Biochemist: Our target is an extracellular solute-binding protein from Saccharibacillus. Its site mixes greasy helical surfaces with polar and charged groups, so a nanobody must cover the former while replacing hydrogen bonds that the latter make with water.

The target reads: MKRKKMGIWMLLIASILMLAGCGKEDGVLIFMSDKASSSREGIDVIQEKLNADVPDLKAEFNYSPMFDLQKVLVEYAAGGNSIVILPEDSIKIYGKDGAHVVLDDYFDQADYPDGVFESGVLKDGDRDATLEKHLFGIPVKDMKMFQDAGYTPDGMLACVLINAPDKDAAIKVLQKLAEG

The starting nanobody reads: QVQLVESGGGLVQAGGSLRLSCAASGSDFIFVFMGWYRQAPGKQRELVAAITSDGSTAYADSVKGRFTISRGNAKNTVYLQMNSLSVEDTAVYYCAASTDPERVVRIIRNTPDYWGQGTQVTVSS

Co-folded model of the target and the binder:
Amino acid sequence: MKRKKMGIWMLLIASILMLAGCGKEDGVLIFMSDKASSSREGIDVIQEKLNADVPDLKAEFNYSPMFDLQKVLVEYAAGGNSIVILPEDSIKIYGKDGAHVVLDDYFDQADYPDGVFESGVLKDGDRDATLEKHLFGIPVKDMKMFQDAGYTPDGMLACVLINAPDKDAAIKVLQKLAEG
Amino acid sequence: QVQLVESGGGLVQAGGSLRLSCAASGSDFIFVFMGWYRQAPGKQRELVAAITSDGSTAYADSVKGRFTISRGNAKNTVYLQMNSLSVEDTAVYYCAASTDPERVVRIIRNTPDYWGQGTQVTVSS
């Protein structure tokens, strides 16, 4: 019965297309806030380049114009952000609890010495982090895309959150930001 | 010793509104983090809205623009205003609190220090 076989094939193709077309994929959200009052036009330039160079990653800046440590806390908790770009002191406060991904396997520490520090690592379902020295963040001053945009605020680190929806995608965006 | 008590749940028609309240007792300090979590049948508990002692807020994407968290005048009191409710908002809503802002991973892992008993919200079509 060729009509039934054809109908089964069309249902299978439609199912595959629906799965491929069910594309409300989470993007790589970047929460950024700095303490300095400075021009934010550089973020628009970086966003345009991310859209052009890695459109499949759907990277998006969420810039908060007013730094507040408690706002940072709720943004870590809300669970939608993949990358945080924040003042170093706030990174170190939340890092002690193990909130950031170790970056040693993805970047050369020698290229980012100011991103190497003692911070928390959670192992195998442990309740509490153990302090270890690793590359935990990439200094904004060392990032090619920020340099090219003329926007390198001092004392800022970019980190990947342990609750990033897609850590591999987040690391790819961070590599793109750092390497240009 | 610390108790969080929720109120304001109930049955509401789709498109309607509810206001949840949570008050903490048995503490001498102000919680840095308070929030609302929800758990629908067969689903994991999820953070819906959070507020800090200084008034900073954040929301899950599914409720942005519809829900508003706020602090009350009384110490450690929070509200959740829920507007434009849909059947997908049907869940048990839990008030939660944490004392140590440096333990952010516990909040991330949906394990804050204190929980309320929960209040049922049911949205009918």
């Amino acid at each position: 019965m060729k009509r039934k076989k054809m109908g089964i094939w069309m249902l299978l193709i439609a199912s595959i297309l629906m799965l491929a077309g069910c594309g409300k994929e989470d993007g790589v959200l970047i929460f950024m806030s700095d303490k300095a009052s400075s021009s934010r036009e550089g973020i628009d330039v970086i966003q345009e380049k991310l859209n052009a160079d890695v459109p499949d990653l759907k990277a998006e800046f969420n810039y908060s114009p007013m730094f507040d440590l408690q706002k940072v806390l709720v943004e870590y908790a809300a669970g939608g952000n993949s990358i945080v770009i924040l003042p170093e002191d706030s990174i170190k406060i939340y890092g002690k609890d193990g909130a950031h991904v170790v970056l040693d396997d993805y970047f050369d520490q020698a290229d980012y010495p100011d991103g190497v520090f003692e911070s928390g690592v959670l192992k195998d379902g442990d309740r509490d982090a153990t302090l270890e020295k690793h590359l935990f963040g990439i200094p904004v001053k060392d990032m090619k895309m920020f340099q090219d945009a003329g926007y390198t605020p001092d004392g800022m680190l970019a980190c990947v959150l342990i609750n990033a929806p897609d850590k591999d995608a987040a690391i790819k965006v961070l590599q793109k930001l750092a390497e240009g | 010793q610390v108790q969080l008590v929720e109120s304001g749940g109930g049955l509401v028609q789709a498109g309607g509104s509810l206001r949840l309240s949570c008050a903490a007792s048995g503490s001498d300090f102000i919680f840095v983090f308070m929030g609302w979590y929800r758990q629908a049948p067969g689903k994991q508990r999820e953070l819906v809205a959070a507020i800090t002692s200084d008034g900073s807020t954040a929301y899950a994407d599914s409720v942005k623009g519809r829900f508003t968290i706020s602090r009350g005048n009384a110490k450690n009191t929070v509200y959740l205003q829920m507007n434009s409710l849909s059947v997908e908002d049907t869940a048990v809503y839990y008030c939660a609190a944490s004392t140590d802002p440096e333990r952010v991973v516990r909040i991330i892992r949906n394990t804050p220090d204190y929980w309320g008993q929960g209040t049922q919200v049911t949205v009918s079509s």

How do they meet?

Structural biologist: All structures and outcomes here are computed, not measured, and real binding may differ. Numbering is sequential along each chain. The binder's CDR2 sits around target Q70, while CDR3 spreads across target L73, Y76, Y94 and D97. Each variant is compared with the template, the best design so far.

Biochemist: Does I107M raise, lower or preserve predicted binding?

Structural biologist: Preserves it, and the template stays. I107 in CDR3 rests on target A77. Methionine only grazes it, and binder V105 loses target L122, apparently at little cost.

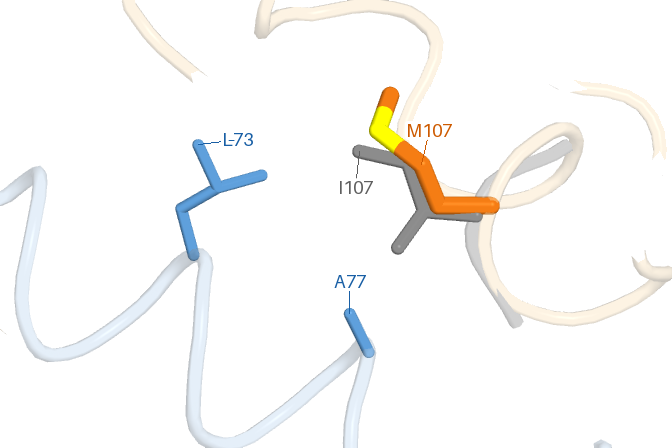
I107M beside target L73 and A77, with the old side chain gray, the new one orange and target residues blue. These views use one predicted model apiece and draw its polar contacts as dashes; only those that persist from model to model count as bonds in the text.

Biochemist: With S53G+R103T, would you expect a stronger or weaker binder?

Structural biologist: Weaker. S53 in CDR2 hydrogen-bonds to target Q70 through backbone and side chain, while R103 in CDR3 brushes target D97. The variant cannot be placed reliably. Losing the hydroxyl may matter, but neither replacement is isolated.

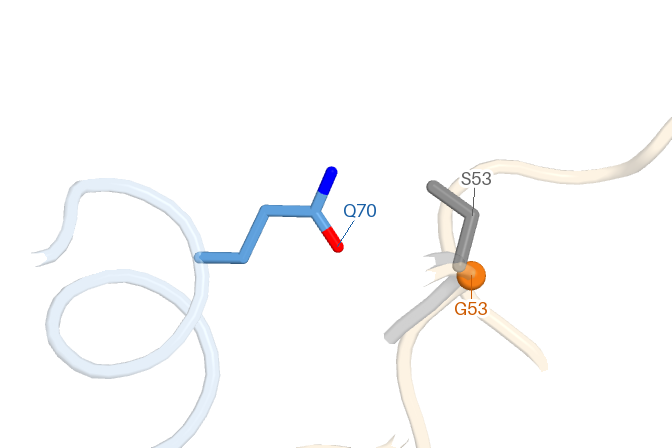
S53G beside target Q70.

Biochemist: Suppose T52I+S56L were present. Is a poorer binder predicted?

Structural biologist: Yes, a poorer one. In CDR2, T52 lies against target Q70 and hydrogen-bonds to it, while S56 meets target K71. Both hydroxyls give way to hydrocarbon, and no dependable complex emerges.

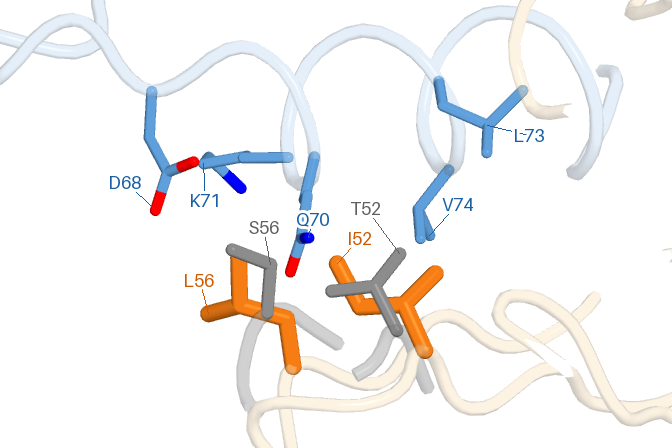
T52I+S56L among target D68, Q70, K71 and V74.

Biochemist: What does T52V do to predicted binding?

Structural biologist: Lowers it, leaving the docking uncertain. Valine nearly copies threonine's shape but has a methyl for the hydroxyl, which suggests that the hydrogen bond to target Q70 matters.

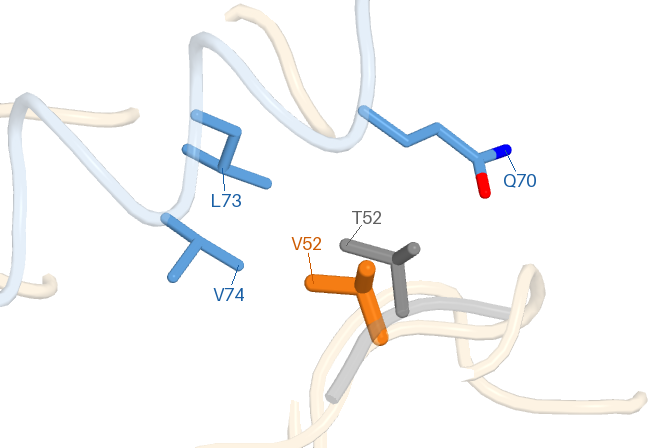
T52V near target Q70, L73 and V74.

Biochemist: Would T52I alone make a stronger or weaker binder?

Structural biologist: Weaker in the prediction, again without a settled orientation. Isoleucine cannot supply that bond either, and it hurts without S56L.

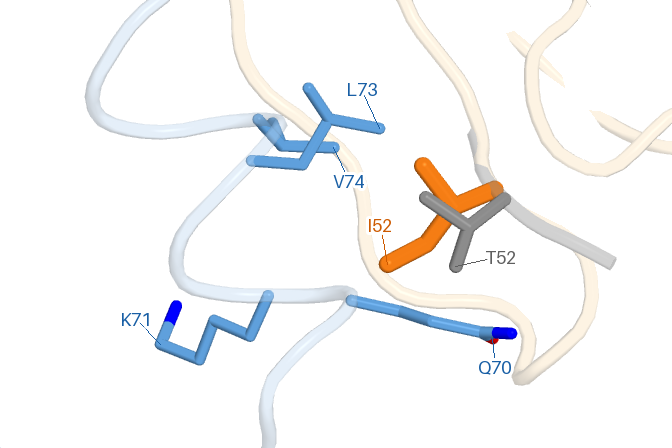
T52I near target Q70, K71, L73 and V74.

Biochemist: Suppose we have S56F. Does modelled binding suffer?

Structural biologist: No, it improves, and this becomes the template. Where serine meets only target K71, phenylalanine covers target D68, Q70 and K71, and binder A58 gains target A78. Even polar side chains have carbon stretches, which probably give the ring a surface to lie on.

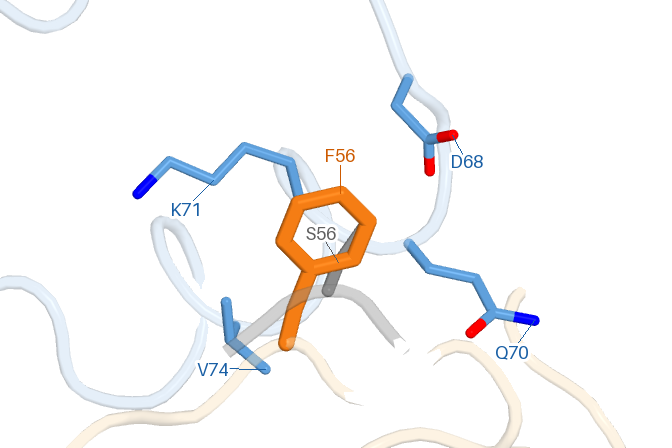
S56F beside target D68, Q70, K71 and V74.

Biochemist: Does V104F raise, lower or preserve expected affinity?

Structural biologist: Lowers it. V104 in CDR3 nestles among target L73, Y76 and Y94. Phenylalanine keeps the tyrosines but trades L73 for target A99, so this hydrophobic patch seems to suit the compact side chain better.

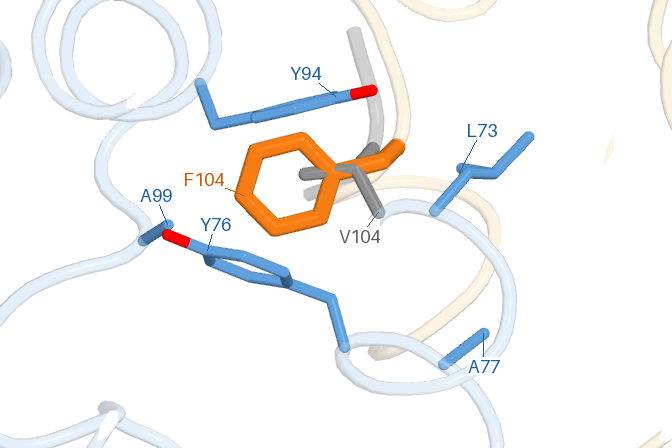
V104F among target L73, Y76, Y94 and A99.

Biochemist: If E102Y were made, would predicted binding be stronger or weaker?

Structural biologist: Stronger, and it joins S56F in the template. This CDR3 glutamate contacts target I93, whereas tyrosine also reaches target L69 and Y94. An aromatic ring plausibly suits these largely nonpolar neighbours better than a carboxylate, which is costly to remove from water.

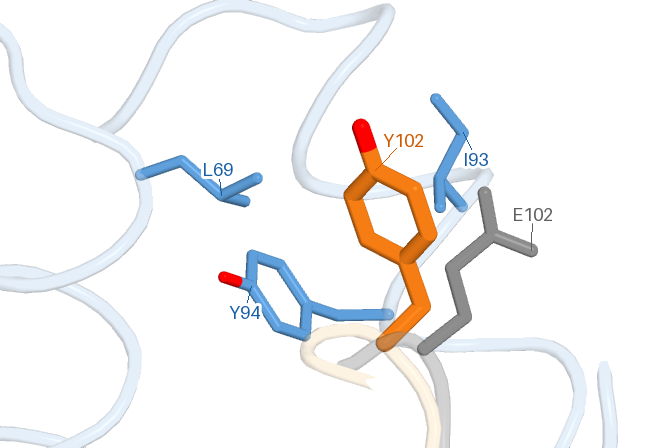
E102Y beside target L69, I93 and Y94.

Biochemist: Suppose F33S+P101M were present. Would you expect a poorer binder?

Structural biologist: Yes, a far poorer one. CDR1 position 33 skims target L73 either way. In CDR3, proline brushes target L73 and Y94, while methionine settles on target L69 and Q70. Despite some gains elsewhere, binder L47 loses target A77, and binder R103 loses a salt bridge to target D128. Removing an aromatic ring and a rigid proline might unsettle the loops, but I cannot separate the effects.

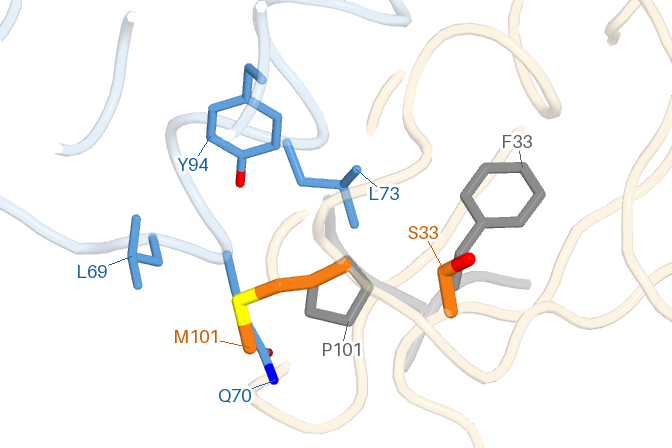
F33S+P101M near target L69, Q70, L73 and Y94.

Biochemist: How does T52N affect computed binding?

Structural biologist: Lowers it sharply, with no trustworthy placement. Asparagine can form hydrogen bonds, so polarity alone seems insufficient beside target Q70. Threonine's geometry probably counts too.

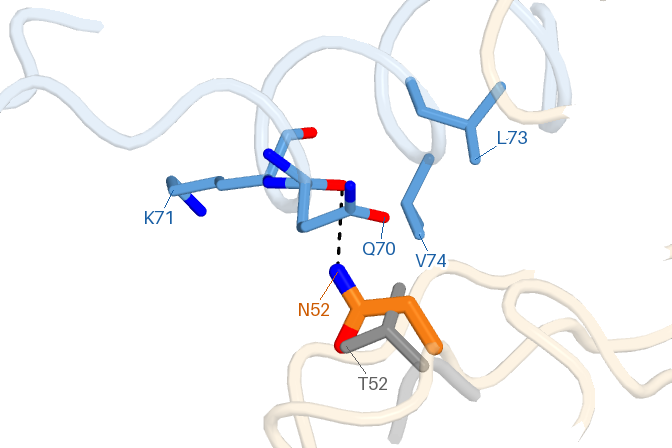
T52N near target Q70, K71, L73 and V74.

Biochemist: Would you call A58G+N110G a stronger or weaker binder?

Structural biologist: Stronger, as modelled, and both enter the template. A58 in CDR2 sits against target V74 and A78, which glycine merely grazes. CDR3 position 110 makes no lasting contact before or after. Binder I107 gains target L73 and binder I108 gains target A77, while binder D61 loses target E25. Glycine might let the loops resettle, but the direct contacts don't explain the gain, and neither replacement can claim it alone.

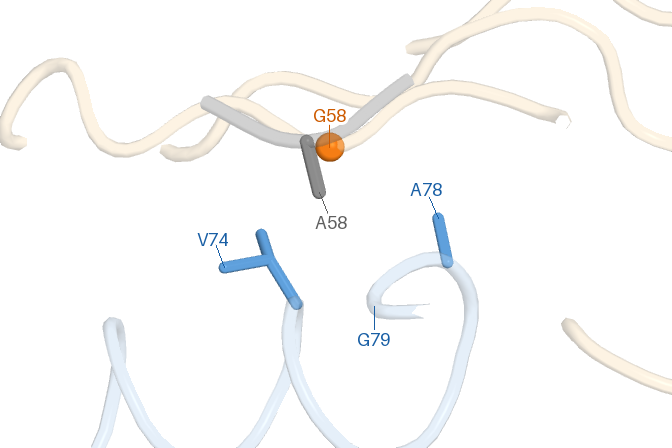
A58G beside target V74, A78 and G79.

Biochemist: Suppose T52L+T57M were present. Is predicted binding poorer?

Structural biologist: Yes, much poorer, and there is no reliable complex to inspect. Leucine removes the hydroxyl facing target Q70, while T57 in CDR2 only skims target V74 in the template. Earlier variants point to position 52, though methionine may contribute.

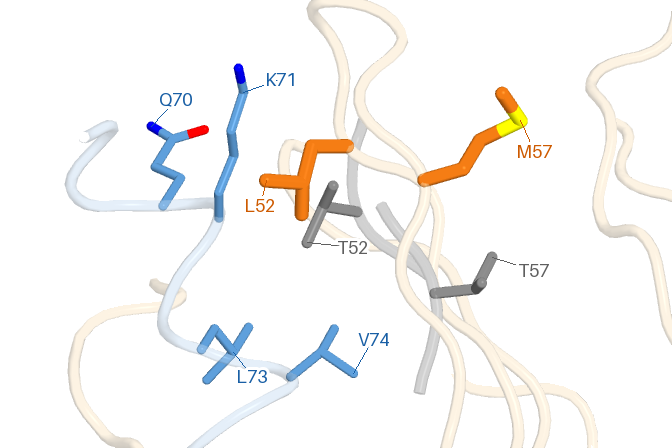
T52L+T57M near target Q70, K71, L73 and V74.

Biochemist: Does A50S raise, lower or preserve modelled binding?

Structural biologist: Preserves it, so the template keeps alanine. This CDR2 position swaps a faint contact with target A78 for one with target V74. Binder S53 loses its backbone bond to target Q70, binder P101 leaves target L69, and binder R103 loses a salt bridge to target D97. Why these losses cost so little is unclear.

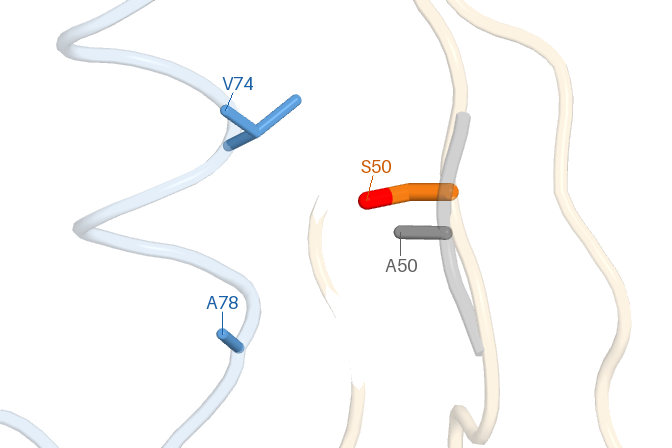
A50S beside target V74 and A78.

Biochemist: With V105Y, is expected binding stronger or weaker?

Structural biologist: Weaker. V105 in CDR3 fits against target D97, A99 and I162, with a backbone hydrogen bond to D97. Tyrosine reaches target G98 and L122 but gives up A99 and that bond. Its bulk may displace the backbone.

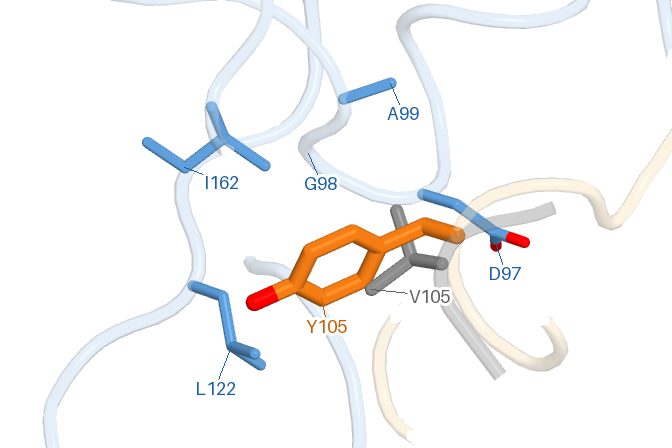
V105Y among target D97, G98, A99, L122 and I162.

Biochemist: Suppose the variant is T52N+Y59F. Is it a poorer binder?

Structural biologist: Yes, far poorer by prediction. N52 contacts target Q70 and V74, but its hydrogen bond goes to Q70's backbone. Binder V32 loses its contact with Q70, and binder D54 its backbone bond to it. CDR2 position 59 keeps its main-chain bond to target A78, so I suspect the asparagine, which is already damaging alone.

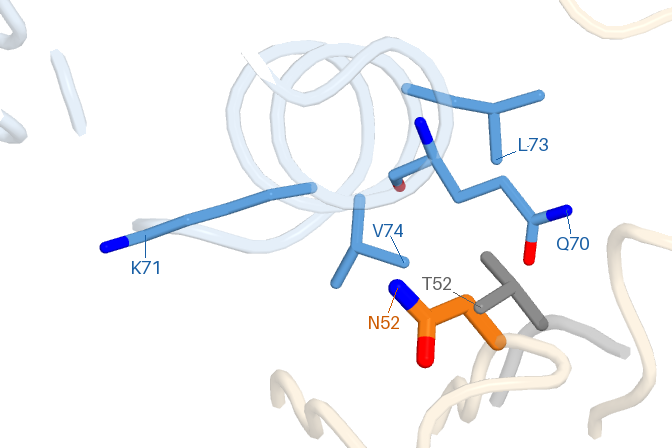
T52N beside target Q70, K71, L73 and V74.

Biochemist: What does F56S+Y102E do to predicted affinity?

Structural biologist: Lowers it. Restored serine only brushes target D68, Q70, K71 and V74, which phenylalanine covers. Glutamate keeps target I93 but loses target L69 and Y94. That agrees with each ring's separate benefit, and both stay.

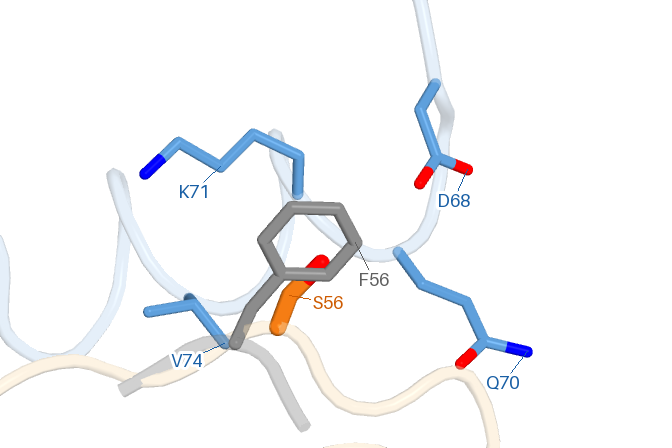
F56S beside target D68, Q70, K71 and V74.

Biochemist: If R103K were made, would you predict stronger or weaker binding?

Structural biologist: Neither; it is comparable, and arginine stays. Lysine loses arginine's packing against target D97 but keeps the salt bridge, as its positive charge allows.

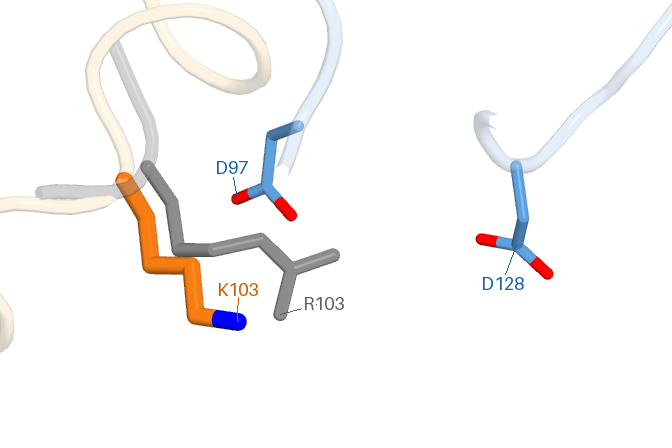
R103K near target D97 and D128.

Biochemist: Which design comes out best overall?

Structural biologist: The one carrying S56F+A58G+E102Y+N110G. It is predicted to bind far better than the start, with a confidently modelled interface.

Its sequence is: QVQLVESGGGLVQAGGSLRLSCAASGSDFIFVFMGWYRQAPGKQRELVAAITSDGFTGYADSVKGRFTISRGNAKNTVYLQMNSLSVEDTAVYYCAASTDPYRVVRIIRGTPDYWGQGTQVTVSS

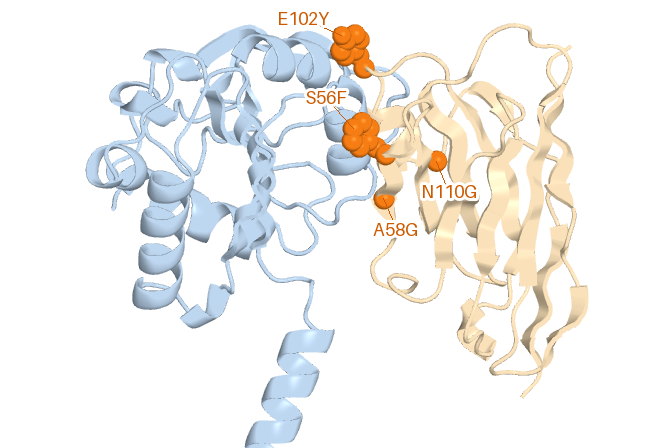
The final complex, with the target pale blue, the binder pale orange and side chains that differ from the start as orange spheres.

Biochemist: So what does this target want from a binder?

Structural biologist: The predictions favor a precise polar grip on target Q70 from binder T52, S53 and D54. Threonine looks especially important, since every variant replacing it fares worse. They also favor aromatic rings where there is surface to cover: binder F56 across target D68, Q70, K71 and V74, and binder Y102 against target L69, I93 and Y94.

At binder 104 and 105, compact valines are favored, the first against target L73, Y76 and Y94, the second keeping its backbone bond to target D97. Glycines at binder 58 and 110 help as a pair. There is latitude for arginine or lysine at binder 103, isoleucine or methionine at 107, and alanine or serine at 50. The predictions argue against replacing T52, enlarging those valines into aromatic rings, or introducing S53G+R103T or F33S+P101M.